Editing a minibinder against a Neptuniibacter antidote protein

The target is a predicted plasmid maintenance system antidote protein from Neptuniibacter.

Target sequence: MKILNGPPSVGEMIEELYLKPSRLDHSDAAEICQIDETLIGKIISGEEKIGYELAFKLAKGFNTTHSFWLNIQEDFDRADKGGSV

Starting minibinder sequence: DPEDEIRDLARLLRRAQRILERRAESPGSSREEIRVLRAIIRYLARALRRAIGERREEARFARRRRQ

Backbone model:
Amino acid sequence: MKILNGPPSVGEMIEELYLKPSRLDHSDAAEICQIDETLIGKIISGEEKIGYELAFKLAKGFNTTHSFWLNIQEDFDRADKGGSV
Amino acid sequence: DPEDEIRDLARLLRRAQRILERRAESPGSSREEIRVLRAIIRYLARALRRAIGERREEARFARRRRQ
């Protein structure tokens, strides 16, 4: 998870919009985005934050803009810091 | 490009709404899954409104500079 009242994480977007609806796993996500399977797993769990290069790979694999993914990461990080009191 | 962003966000919002509709009709849907999907829809709707508003603001500033 774990967004209760904040914006979704990059990982939640990947899982809910792309993987779960098509019954795909992390190996499939790795193939789609041309990202190492271990690394895609870390991105989805939130252990690895995305930068410019990874945002382009996600964009190419999922047919989005790269700024979509960067904005999600930025918004999530801002809300997480502001919400943790 | 703002028009590409608007088009992309609108497409993703429709995708998320269809996923939610399908899950809401499924007897096996968990409350947590529905909640996460609603958060995604809310985020995409806000992002879309923001992108549209920024496009309109740019158009207004461009018109003012052309006087």
């Amino acid at each position: 998870m774990k967004i209760l009242n904040g914006p979704p994480s990059v990982g939640e977007m990947i899982e809910e919009l792309y993987l779960k609806p098509s019954r795909l796993d992390h190996s499939d996500a790795a193939e789609i985005c041309q990202i190492d399977e271990t690394l895609i797993g870390k991105i989805i769990s939130g252990e690895e934050k995305i930068g410019y290069e990874l945002a382009f790979k996600l964009a190419k694999g999922f047919n989005t803009t790269h700024s979509f993914w960067l904005n999600i990461q930025e918004d999530f990080d801002r809300a997480d810091k502001g919400g943790s009191v | 490009d703002p028009e590409d962003e608007i088009r992309d966000l609108a497409r993703l919002l429709r995708r998320a709404q269809r996923i939610l509709e399908r899950r809401a009709e499924s007897p096996g849907s968990s409350r947590e899954e529905i909640r996460v999907l609603r958060a995604i829809i809310r985020y995409l709707a806000r992002a879309l409104r923001r992108a549209i508003g920024e496009r309109r603001e740019e158009a207004r500033f461009a018109r003012r500079r052309r006087q």

All structures and effects on binding here are computed predictions, not measurements.

Round 1 tries D8Y+L12E+Y43D. On the binder's first helix, D8 touches target T64 and L12 touches target F68. On its second, Y43 sits among target P7, P8, M13, I72 and D75, hydrogen-bonding to D75. Next to the parent sequence, the best design so far, the variant is predicted to bind far worse. It finds no reliable placement, plausibly because two acids now face largely nonpolar surfaces.

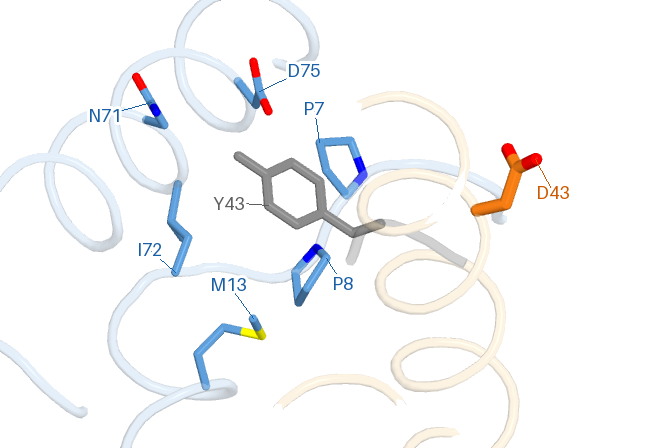
Y43D near target P7, P8, M13, I72 and D75, with the old side chain gray, the new one orange and target residues blue. These views use one predicted model apiece and draw its polar contacts as dashes; some don't hold up in repeat predictions, and the text doesn't count them.

Round 2 makes R23H+R35L. Binder R23 forms a salt bridge with target E16, while R35 has no lasting contact. The variant shows essentially unchanged predicted binding, and the parent sequence stays. Neither new residue holds on to the target, so the bridge seems dispensable.

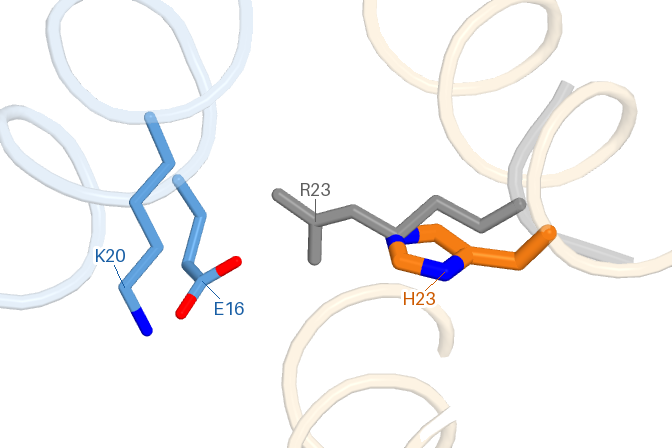
R23H beside target E16 and K20.

Round 3 brings D8E+L9F to first-helix residues resting on target T64 and F68, respectively. According to the prediction, the variant binds better, and it becomes the parent sequence. Binder E8 adds hydrogen bonds to target T65, F9 meets target F68, and E33 gains a salt bridge to target K20. Both polar anchoring and ring-on-ring packing could contribute.

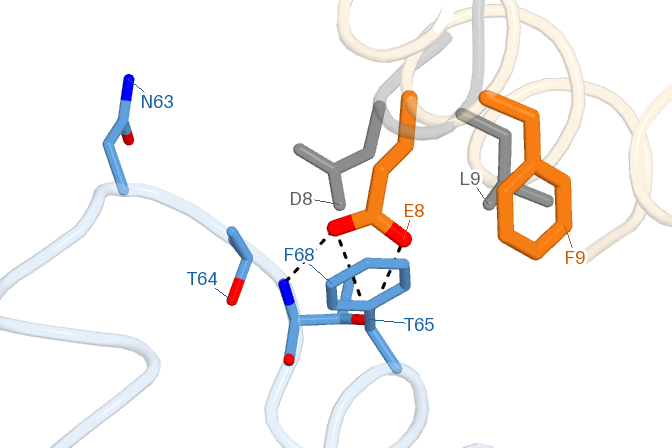
D8E+L9F with target N63, T64, T65 and F68.

Round 4 tries D4A+E8D+A39R. Binder D4 has no regular partner, E8 holds target T64 and T65, and A39 on the second helix grazes target G6 and P8. Taken together, the edits appear neutral for predicted binding and are set aside. D8 keeps the bonds to target T65, while R39 bonds to the backbone of target G6 and P7 and pairs with target E12. Losses elsewhere, including the bridge to target K20, may offset this.

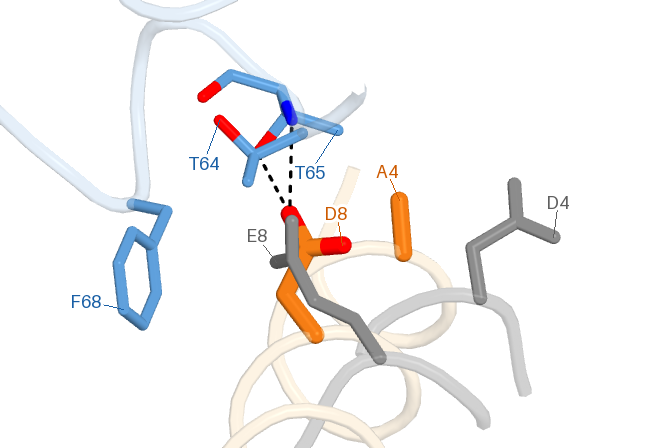
D4A+E8D with target T64, T65 and F68.

Round 5 applies just E8D+A39R, again beside target T65 and P8. After these edits, the binder is expected to match the parent sequence in affinity, so neither is kept. The contacts nearly repeat those of round 4, suggesting that D4A matters little.

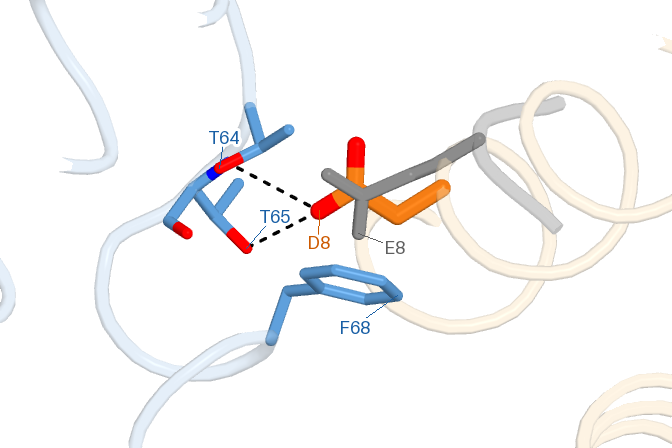
E8D with target T64, T65 and F68.

Round 6 makes E8D+Y43S, changing the partner of target T65 and the ring lying between target P7 and I72. Next to the parent sequence, predicted binding is far worse. D8 preserves the hydrogen bonds, but S43 reaches only target P8. Serine probably leaves the tyrosine's pocket mostly empty.

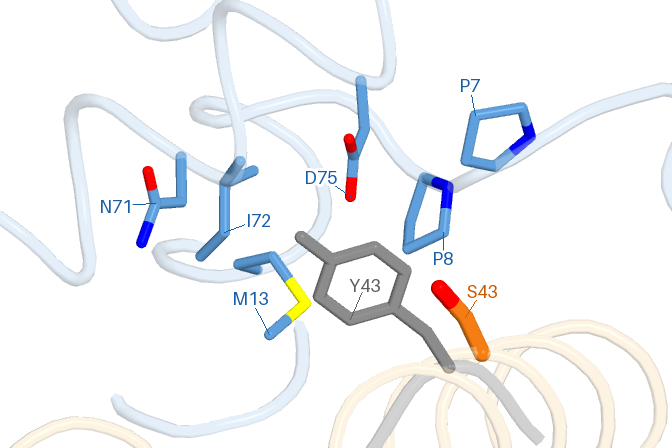
Y43S among target P7, P8, M13, I72 and D75.

Round 7 tries A39R+Y43S, at the light contact with target G6 and the neighboring tyrosine pocket. The variant shows sharply reduced predicted binding. R39 engages target I3, L4 and E12, yet S43 again touches only target P8. Since E8D and A39R are tolerated together, Y43S is the likely cause in both rounds.

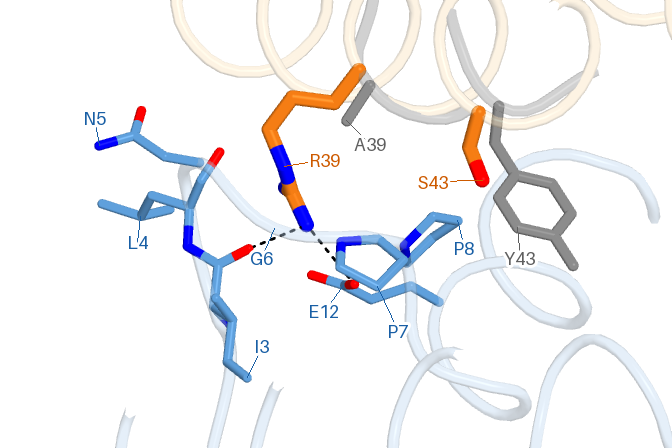
A39R+Y43S with target I3, L4, P7, P8 and E12.

Round 8 makes F9A+I19F on the first helix, where F9 lies against target F68 and I19 against target L17 and P21. According to the prediction, the variant binds far worse than the parent sequence. A9 loses contact, F19 keeps only target P21, and R15 slips off target Y18. Alanine may be too small, and phenylalanine poorly shaped for its spot.

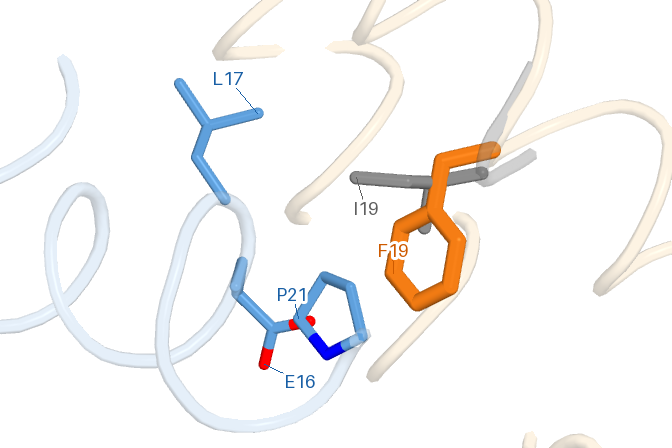
I19F beside target E16, L17 and P21.

Round 9 tries E8Y+R15K. Binder E8 bonds to target T65, while R15 bonds to the backbone of target L17 and leans on target Y18. As a pair, the edits appear to disfavor predicted binding. Y8 touches target T64 and F68 without the hydrogen bonds, and K15 keeps its backbone bond but leaves target Y18. Either loss could matter.

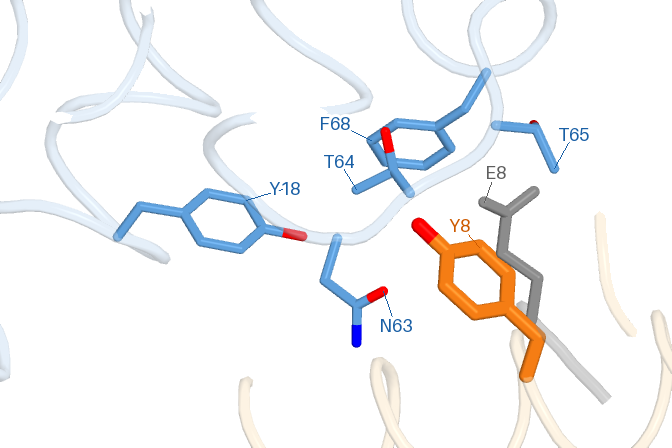
E8Y near target T64, T65 and F68.

Round 10 makes E33A+Y43L, replacing the partner of target K20 and the tyrosine bonded to target D75. After these edits, the binder is expected to lose much of the parent sequence's affinity, and its placement is uncertain. Leucine lacks the flat ring and hydroxyl, so hydrophobicity alone may not satisfy this pocket, though E33A could share the blame.

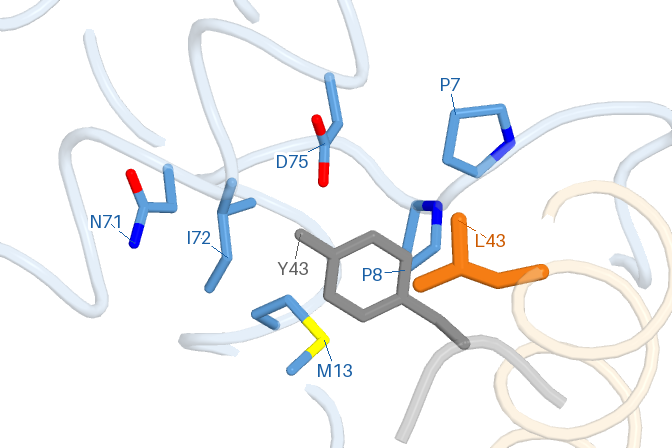
Y43L among target P7, P8, M13, I72 and D75.

Round 11 tries E8K+R23Y, at residues bonded to target T65 and E16, respectively. Next to the parent sequence, the variant is modelled to bind far worse. K8 touches target N63 and T64 but abandons T65, and Y23 only brushes target E16 and K20. Losing the E16 bridge is tolerated in round 2, so suspicion falls on lysine, which cannot accept hydrogen bonds as a carboxylate does.

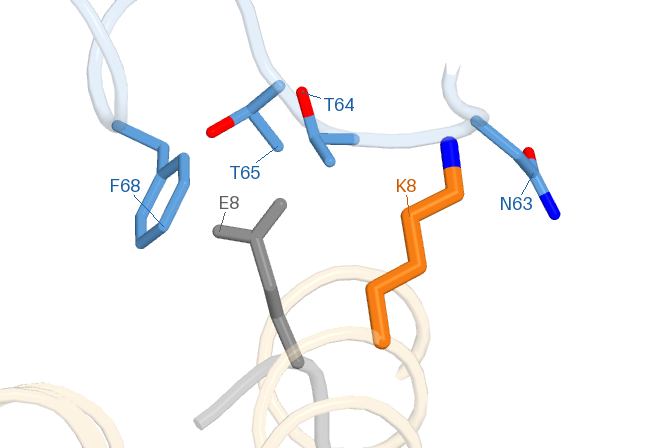
E8K near target N63, T64, T65 and F68.

Round 12 makes A39R+I40V+F61A on the second helix. A39 skims target G6 and P8, I40 sits against target P8, M13, E16 and L17, and F61 has no stable contact. The variant shows improved predicted binding and becomes the parent sequence. R39 bonds to the backbone of target I3, L4, G6 and P7 and pairs with target E12. V40 keeps isoleucine's partners, A61 stays unengaged, and binder L37 meets target E16, while the bridge to target K20 disappears. The smaller valine might let the helix settle around the arginine's grip, but no edit is isolated.

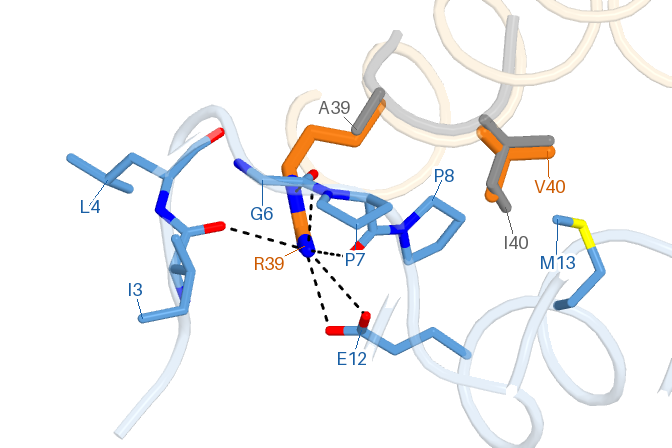
A39R+I40V with target I3, L4, G6, P7, P8, E12 and M13.

Round 13 tries R15F+R23H+Y43I, altering the contacts with target L17 and Y18, the bridge to target E16, and the tyrosine pocket. According to the prediction, the variant binds far worse than the parent sequence. No dependable arrangement emerges, so contacts cannot explain the drop, though it fits the other tyrosine replacements.

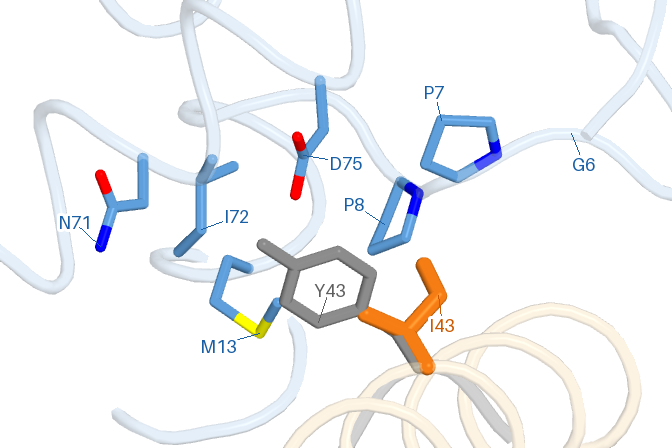
Y43I, laid onto the parent sequence's pose, near target P7, P8, M13, I72 and D75.

Round 14 makes I19W+R35T+R46L. Binder I19 touches target L17 and P21, while neither arginine has a consistent partner. Taken together, the edits appear to strongly disfavor predicted binding. W19 trades target L17 for K20, and binder E8 loses its packing against target T64 and T65. The bulky ring may displace the first helix.

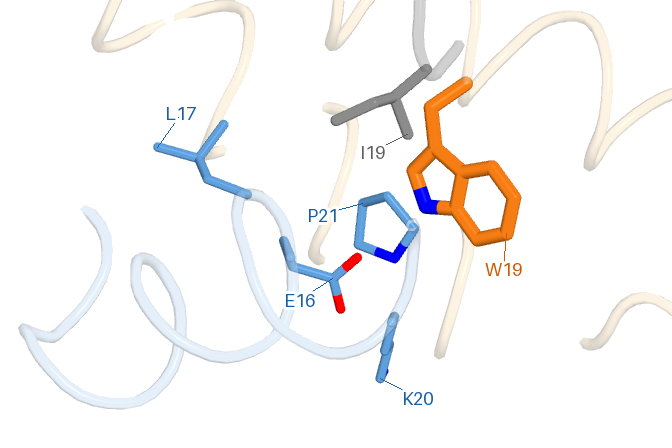
I19W beside target E16, L17, K20 and P21.

Round 15 tries V36L+Y43R. Binder V36 rests on target E12 and E16, and Y43 occupies its pocket. After these edits, expected affinity falls far below that of the parent sequence. No trustworthy complex forms, suggesting that a possible charge pair with target D75 cannot replace the ring's packing.

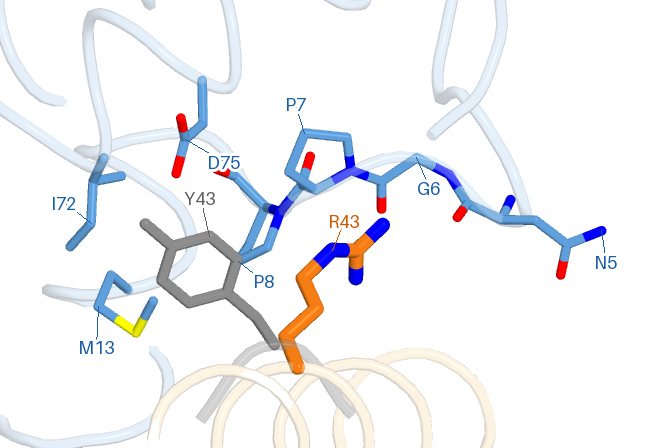
Y43R, laid onto the parent sequence's pose, near target P7, P8, M13, I72 and D75.

Round 16 makes E8D+A47L. Binder E8 contacts target T64, T65 and F68, while A47 on the second helix has no firm contact. Next to the parent sequence, the variant is predicted to bind better, and both edits carry forward. D8 retains the bonds to target T65, L47 reaches target F68 and N71, and binder E5 and Y43 gain hydrogen bonds to target S67 and N71, respectively. Leucine plausibly fills unused space, although it is never tried alone.

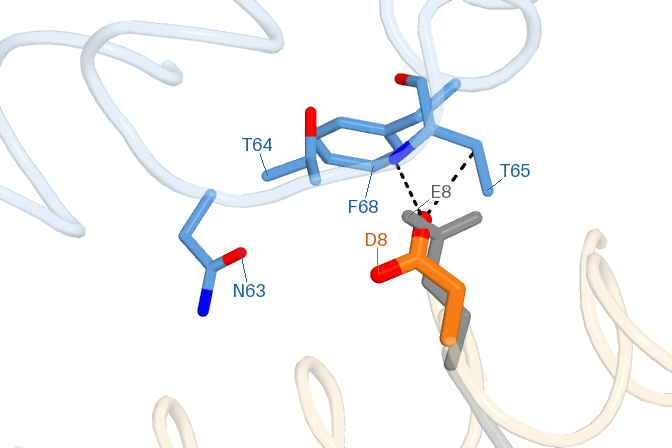
E8D with target N63, T64, T65 and F68.

Round 17 tries R15Y+I19R, at the residues covering target L17, Y18 and P21. The variant shows greatly reduced predicted binding and is dropped. Its position is unresolved, but placing a charge on a nonpolar patch is one plausible cost.

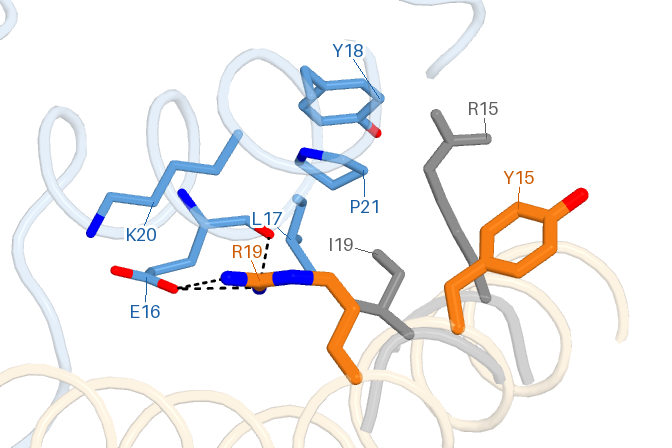
R15Y+I19R near target L17, Y18 and P21.

The best design comes from round 16 and is predicted to bind far better than the start, with a confidently modelled interface. It carries L9F+A39R+I40V+A47L, with position 8 back at aspartate.

Final sequence: DPEDEIRDFARLLRRAQRILERRAESPGSSREEIRVLRRVIRYLARLLRRAIGERREEARAARRRRQ

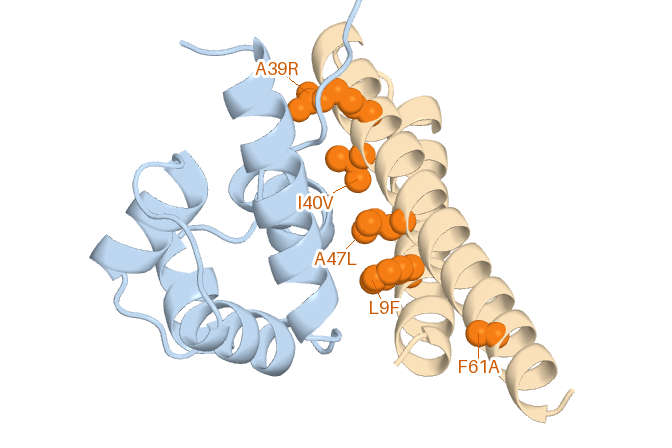
The final complex, with the target pale blue, the binder pale orange and side chains that differ from the start as orange spheres.

For this target, the predictions favor keeping binder Y43, its ring against target P7, P8 and I72 and its hydroxyl available to target D75. Around it they favor nonpolar side chains: F9, L12, L44 and L47 surrounding target F68, a compact V40 against target M13 and L17, and I19 against target L17 and P21. The preferred polar anchors are either acid at position 8 for target T65, R15 for target L17 and Y18, and R39 for target E12 and the nearby loop backbone, though R39 accompanies a gain only alongside I40V+F61A.

The salt bridges to target E16 and K20 look optional. Although the evidence comes from combined edits, the predictions argue against replacing binder Y43, shrinking F9 to alanine, putting lysine or tyrosine at position 8, or placing an aromatic ring or arginine at position 19.